# Reshaping a minibinder against an anti-sigma factor

The binder covered a helical surface of an anti-sigma factor from unclassified Gammaproteobacteria, where exposed leucines and isoleucines lay among polar and charged side chains. All structures and binding effects here were computed, not measured.

Target: MADKRKKIKERRGQTSKLIDHMLVERHQLLALLLQTSSIKAEKPSDTDLDLLNEFCQVLVDYIAAGHFGLYERIVKKKERRKSVAGTAVQVYPEIDETTQIALSFNEKYDPDNAATDLSQLHEDLSGLGVALTTRIEMEDQLIQQLFDASASVRA

Starting 91-residue minibinder: MKKKKSKEEEKDEKRLERIAKRIGEQSPNIDGPQLEVILAIIYALFSLAKMGLLSSREIPVYMKAFRDLGIPDDLVEELEEVLMSVLKRKK

Here is the predicted structure of the unmutated complex.
Amino acid sequence: MADKRKKIKERRGQTSKLIDHMLVERHQLLALLLQTSSIKAEKPSDTDLDLLNEFCQVLVDYIAAGHFGLYERIVKKKERRKSVAGTAVQVYPEIDETTQIALSFNEKYDPDNAATDLSQLHEDLSGLGVALTTRIEMEDQLIQQLFDASASVRA
Amino acid sequence: MKKKKSKEEEKDEKRLERIAKRIGEQSPNIDGPQLEVILAIIYALFSLAKMGLLSSREIPVYMKAFRDLGIPDDLVEELEEVLMSVLKRKK
């Protein structure tokens, strides 16, 4: 009985690993966001431009790849975890809106664009930061439901 | 369904909100867009701490960065204390 979390953790091993992966990428994204917010937009160095490019790559990876797959899988597993599926339907429109904001940011600051103008970088990062905060809050609601739904199953 | 918050979690959330408000009021040298980025990161770190997924090794890195950006030392210390307290409860 003292090993209260071991069996639940093993049953949720794949979901927990996906969540852990998402949270590691979230940390990387937030650290890069903070560093990018300090770029001198009027006179960026080569290192600043490399940083912005790295930020854009991590942003796309966070938004579009494994996290999107996890979210869609949770929604499609409605039969097993109704509380999680209900939360996902409720938060999905806001998550989708933040995805569009992030993709627009990435398109604007894509290094393949010929005349990258950084004069709006700080304002765009502020809007993106608000969007990412909203997304993080919505994702945390899903994560909390995943833990709560797993705990209720054993009763 | 609903989540259960302890009274300690509610206290930490209210304390964090007060710290965030004071950061906005007492950091006039940080422009508005950068301040909003910083506040978004603070809330994200708090969320990670509540889940037990914030590394204690990363906290000093963020606290130093916040000080370097001009956030008052006393607010950075209060923020660090909240994050560490929440993290310790999840261990």

The binder's second helix lay along this surface, with its third alongside. Each candidate changed binder residues in the best design so far, called the parent.

## Gln34 to Asn

Gln34 hydrogen-bonded to target Ser37 and Ser38. With Asn, the predicted verdict was much weaker binding. No reliable pose emerged, perhaps because the shorter amide could not reach both serines.

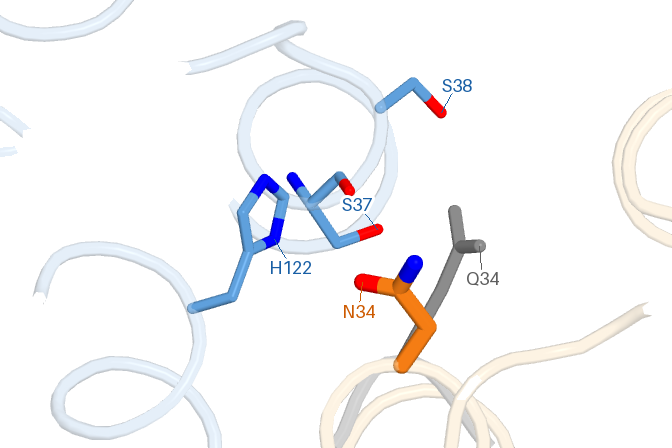
Gln34 to Asn near target Ser37, Ser38 and His122, with the old side chain gray, the new orange and the target blue. Dashes in these pictures mark polar contacts in a single prediction; the description keeps to bonds found in a majority of the models.

## Ile41 to Gln

Ile41 rested against target Leu30 and Leu34. Compared with the parent, the Gln candidate showed a large loss of predicted affinity. Its placement was uncertain; burying an amide among leucines was probably costly.

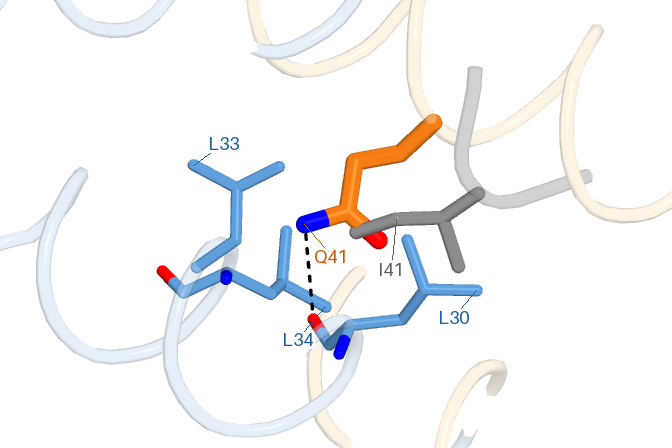
Ile41 to Gln near target Leu30, Leu33 and Leu34.

## Val37 to Ala and Ala44 to Arg

Val37 touched target Leu33, Ser37 and Leu125, while Ala44 faced Leu30 and Ile136. This candidate's affinity was estimated to be far below the parent's, and it found no convincing pose. Lost packing, a bulky charge on a hydrophobic patch, or both could have been responsible.

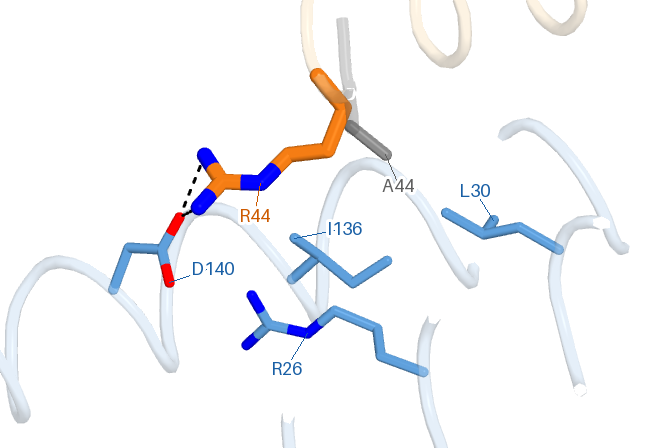
Ala44 to Arg near target Arg26, Leu30, Ile136 and Asp140.

## Ile41 to Ala

Ile41, against target Leu30 and Leu34, next became Ala. The prediction was a probable wash, and the parent stayed. Ala still touched Leu34, suggesting that this site tolerated lost bulk better than added polarity.

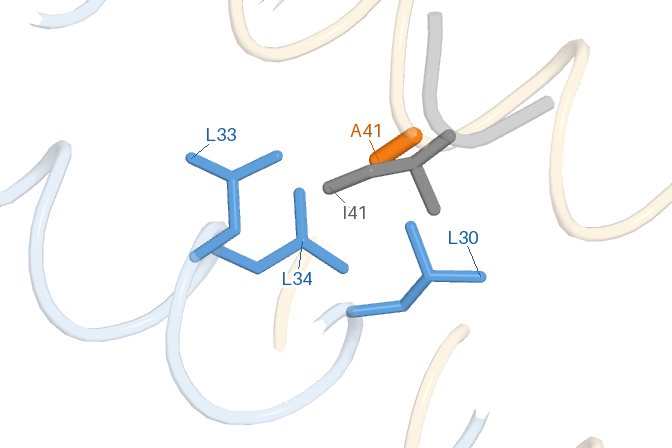
Ile41 to Ala near target Leu30, Leu33 and Leu34.

## Leu54 to Ile

Leu54, in a loop, had no lasting target contact. With Ile there, the binder was predicted to be a tighter partner, and it became the parent. Ile made no steady contact either, and binder Leu48 lost target Leu23, so the contacts did not explain the gain.

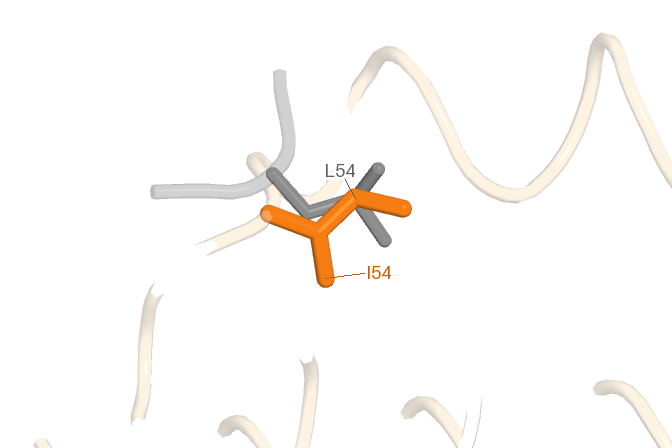
Leu54 to Ile, with no target residue close enough to draw.

## Glu36 to Leu and Leu48 to Val

Glu36 hydrogen-bonded to target Ser126, and Leu48 leaned on Arg26. Modelled binding worsened sharply, leaving no dependable pose. Leu could not make that hydrogen bond and Val had less reach, though neither change was tested alone.

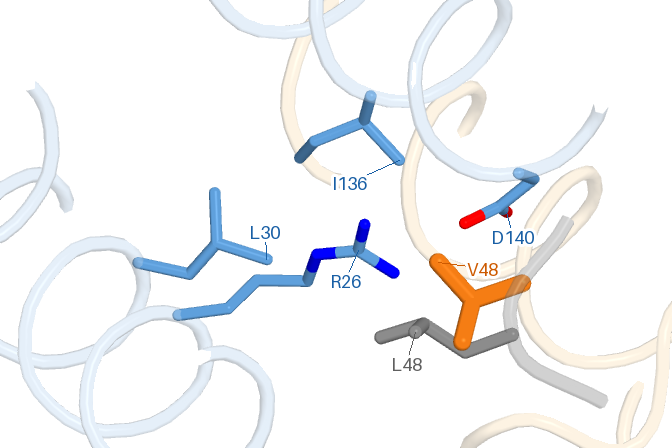
Leu48 to Val near target Arg26, Leu30, Ile136 and Asp140.

## Leu69 to Phe

Leu69 sat against target Leu34. Relative to the parent, the Phe candidate lost much of its predicted affinity. The complex could not be modelled with confidence; possibly the ring fitted poorly beside target Ser37 and Ser38 without a polar group to engage them.

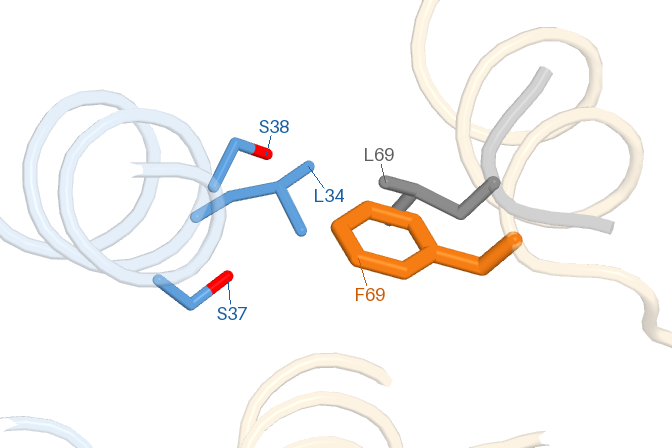
Leu69 to Phe near target Leu34, Ser37 and Ser38.

## Met51 to Ala

Met51 spanned target Asp140, Ile143, Gln144 and Phe147. The Ala candidate's estimated affinity exceeded the parent's, and it was carried forward. Ala retained Asp140 and hydrogen-bonded to Gln144 through its backbone. Binder Ala44, Leu48 and Leu53 picked up target Thr133, Ile136 and Asp140 respectively, while Ala44 left Leu30 and binder Ser47 lost its bond to Asp140. The helix may have settled differently.

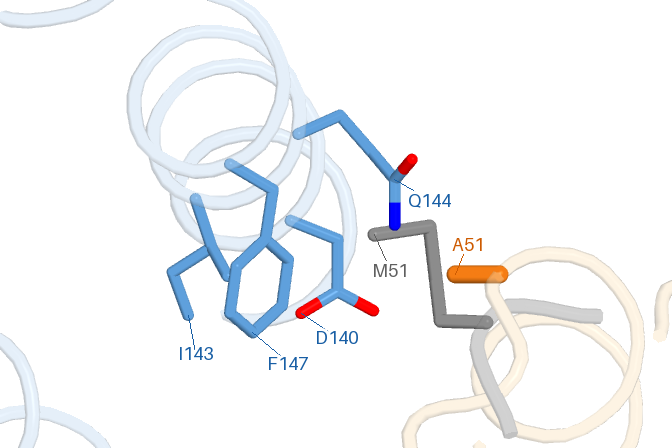
Met51 to Ala near target Asp140, Ile143, Gln144 and Phe147.

## Gln34 to Ser and Val61 to Trp

Gln34 still bonded to target Ser37 and Ser38, whereas Val61 had no regular partner. The pair was a probable severe impairment. Ser bonded to target His122 and the Ser37 backbone but lost both serine side chains, and Trp reached Ala31. Shortening position 34 was again a plausible cause, although Trp may have contributed.

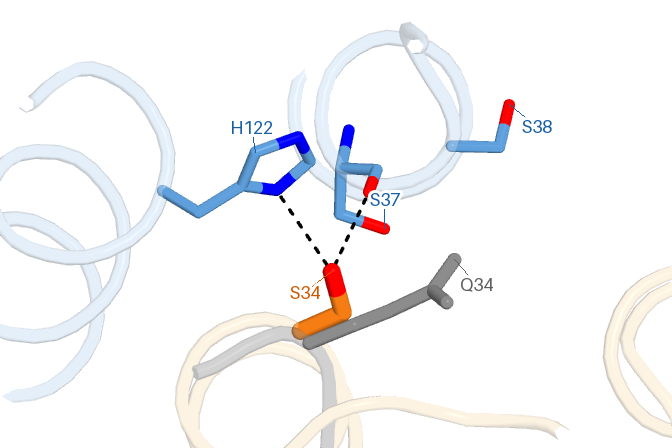
Gln34 to Ser near target Ser37, Ser38 and His122.

## Gly32 to Pro and Val61 to Glu

Neither Gly32 nor Val61 consistently touched the target. Together, the changes were expected to make a tighter partner, and both were kept. Glu hydrogen-bonded to target His27, a suitable donor for a carboxylate. Pro stayed off the target but may have stiffened the start of the second helix; their contributions could not be separated.

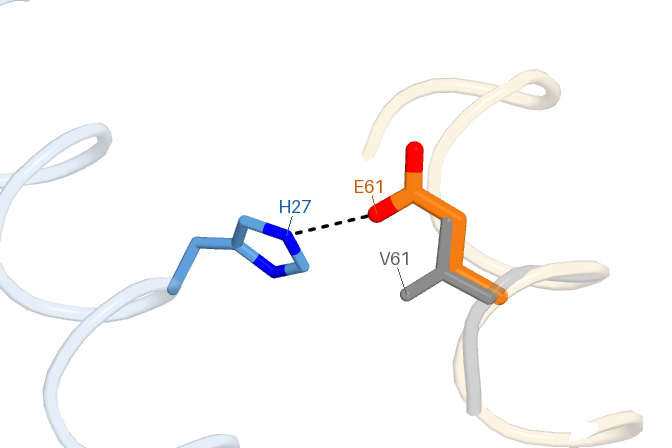
Val61 to Glu near target His27.

## Glu61 to Lys and Phe66 to Met

Glu61 bonded to target His27, and Phe66 covered Leu34. The computed verdict was much poorer binding. Neither replacement held a target contact, and binder Tyr62 stopped packing against His27. Despite new contacts elsewhere, the third helix had apparently lost grip at two points.

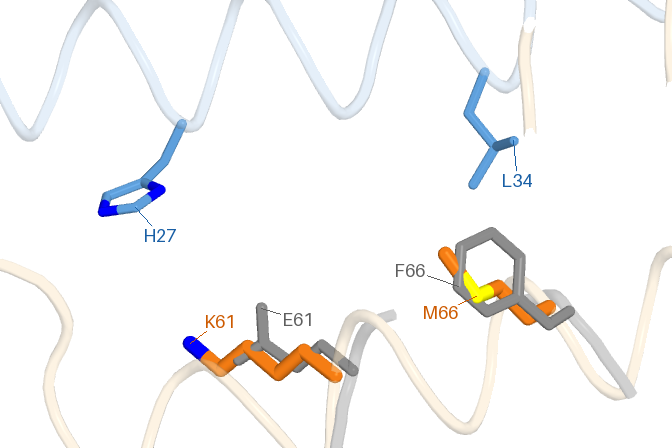
Phe66 to Met and Glu61 to Lys near target His27 and Leu34.

## Met1 to Gln and Glu61 to Lys

Met1 had no steady contact in this parent, while Glu61 held target His27. The candidate showed a steep drop in predicted affinity. Neither new residue engaged the target, and binder Glu58 and Tyr62 both lost packing against His27. Lys, common to both this loss and the last, was the likelier cause.

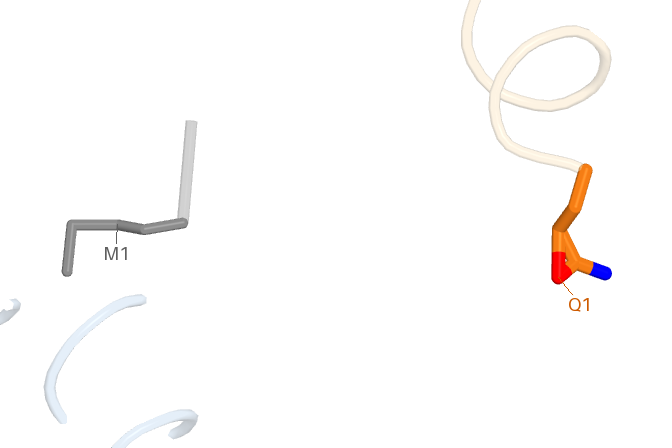
Met1 to Gln, with the old binder laid onto the new pose and no target residue close enough to draw.

## Leu48 to Met and Tyr62 to Phe

Leu48 touched target Arg26 and Ile136; Tyr62 hydrogen-bonded to His27 and lay against it and Leu30. Affinity was estimated to be higher, making this the new parent. Met additionally reached target Leu30, Phe gave up the hydrogen bonds but added Ala31, and binder Glu58 bonded to His27. Broader hydrophobic packing from the pair probably outweighed the lost bonds.

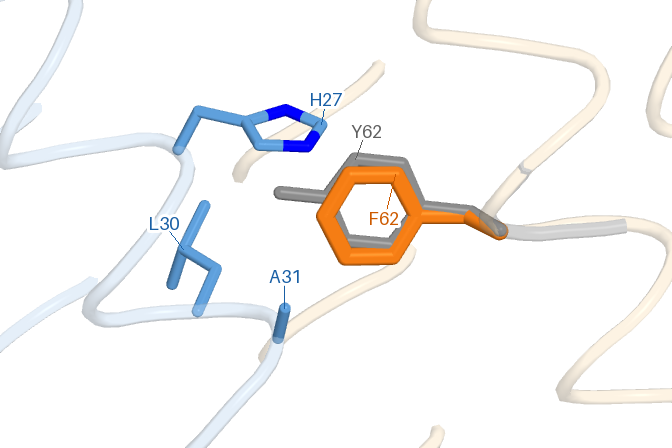
Tyr62 to Phe near target His27, Leu30 and Ala31.

## Pro33 to Arg and Ala51 to Gly

Pro33 touched target His122, and Ala51 met Asp140 and Gln144. The modelled effect was roughly neutral, so neither change was kept. Arg formed a salt bridge with target Glu123, while Gly only grazed Gln144. These effects may have cancelled, or both been small.

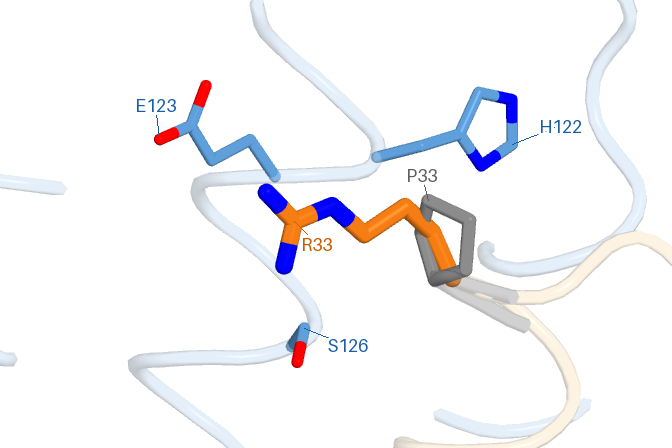
Pro33 to Arg near target His122, Glu123 and Ser126.

## Ala51 to Met

This reversal replaced the Ala lying against target Asp140 and Gln144. The binder was predicted to be an essentially unchanged partner, and Ala stayed. Met touched the same two residues, so Ala's earlier advantage seemed to depend on the surrounding sequence.

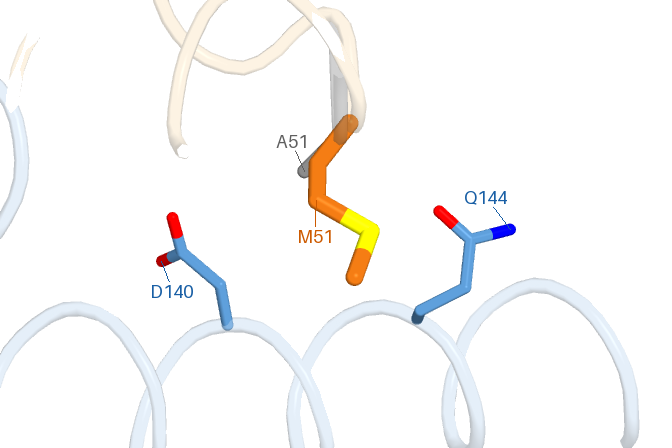
Ala51 to Met near target Asp140 and Gln144.

## Tyr43 to Arg and Leu69 to Tyr

Tyr43 brushed target Thr133, and Leu69 rested on Leu34. Predicted binding held steady, and the parent remained. Arg formed a salt bridge with target Glu137. Tyr kept Leu34 and hydrogen-bonded to Ser37, while binder Gln34 lost its bonds to the serine side chains and gained one to target His122. The hydroxyl might explain why Tyr fared better than Phe, but Arg43 and a different parent clouded the comparison.

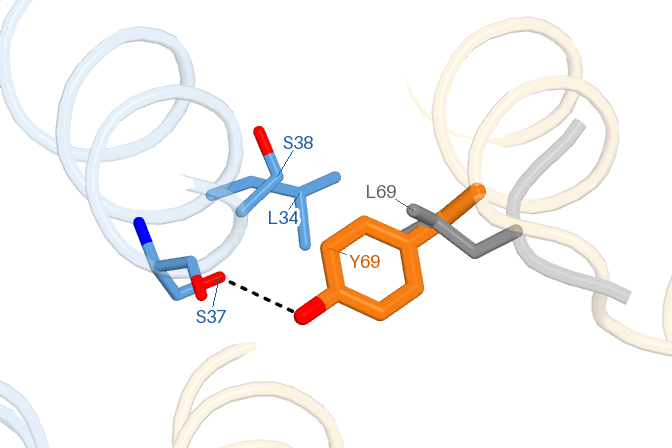
Leu69 to Tyr near target Leu34, Ser37 and Ser38.

## Ser47 to Thr

Ser47 made only glancing contact with target Glu137 and Asp140. Against the parent, Thr brought no appreciable change in computed affinity and was not adopted. It packed against Glu137 while binder Ala44 lost target Thr133, perhaps an even trade.

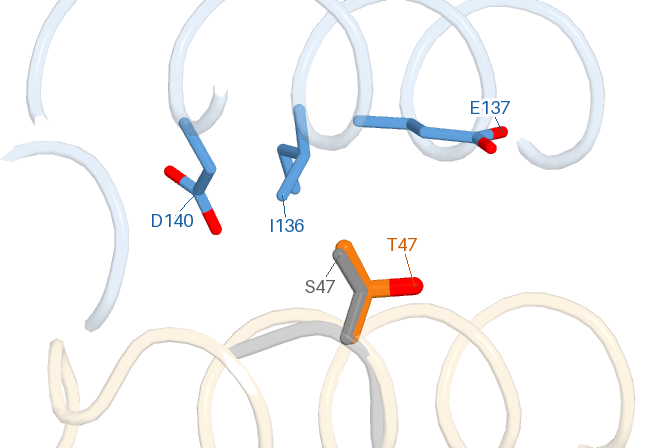
Ser47 to Thr near target Ile136, Glu137 and Asp140.

## What the target wants from a binder

The best design carried Gly32 to Pro, Leu48 to Met, Met51 to Ala, Leu54 to Ile, Val61 to Glu and Tyr62 to Phe. It was predicted to bind far better than the start, with a confidently modelled interface.

Final sequence: MKKKKSKEEEKDEKRLERIAKRIGEQSPNIDPPQLEVILAIIYALFSMAKAGLISSREIPEFMKAFRDLGIPDDLVEELEEVLMSVLKRKK

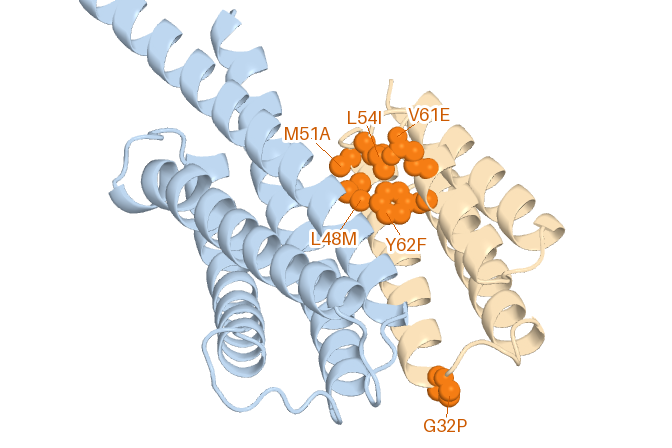
The final complex, with the target pale blue, the binder pale orange and the changed side chains as orange spheres.

The predictions favored nonpolar binder residues over target Leu30, Leu33, Leu34 and Ile136: Val37, Ile41 (or Ala), Met48, Phe62, Phe66 and Leu69, with a small Ala44 among them. Around that core they favored hydrogen bonds, from binder Gln34 to target Ser37 and Ser38, Glu36 to Ser126, and Glu58 and Glu61 to His27. Several of these preferences rested on paired changes. Binder position 51 ultimately accepted Ala or Met, and candidates with added peripheral salt bridges brought no net gain.

The predictions argued against shortening binder Gln34, a polar amide at 41 and Phe at 69. Less directly, they disfavored Lys at 61, Arg at 44 combined with Ala at 37, and Leu at 36 combined with Val at 48.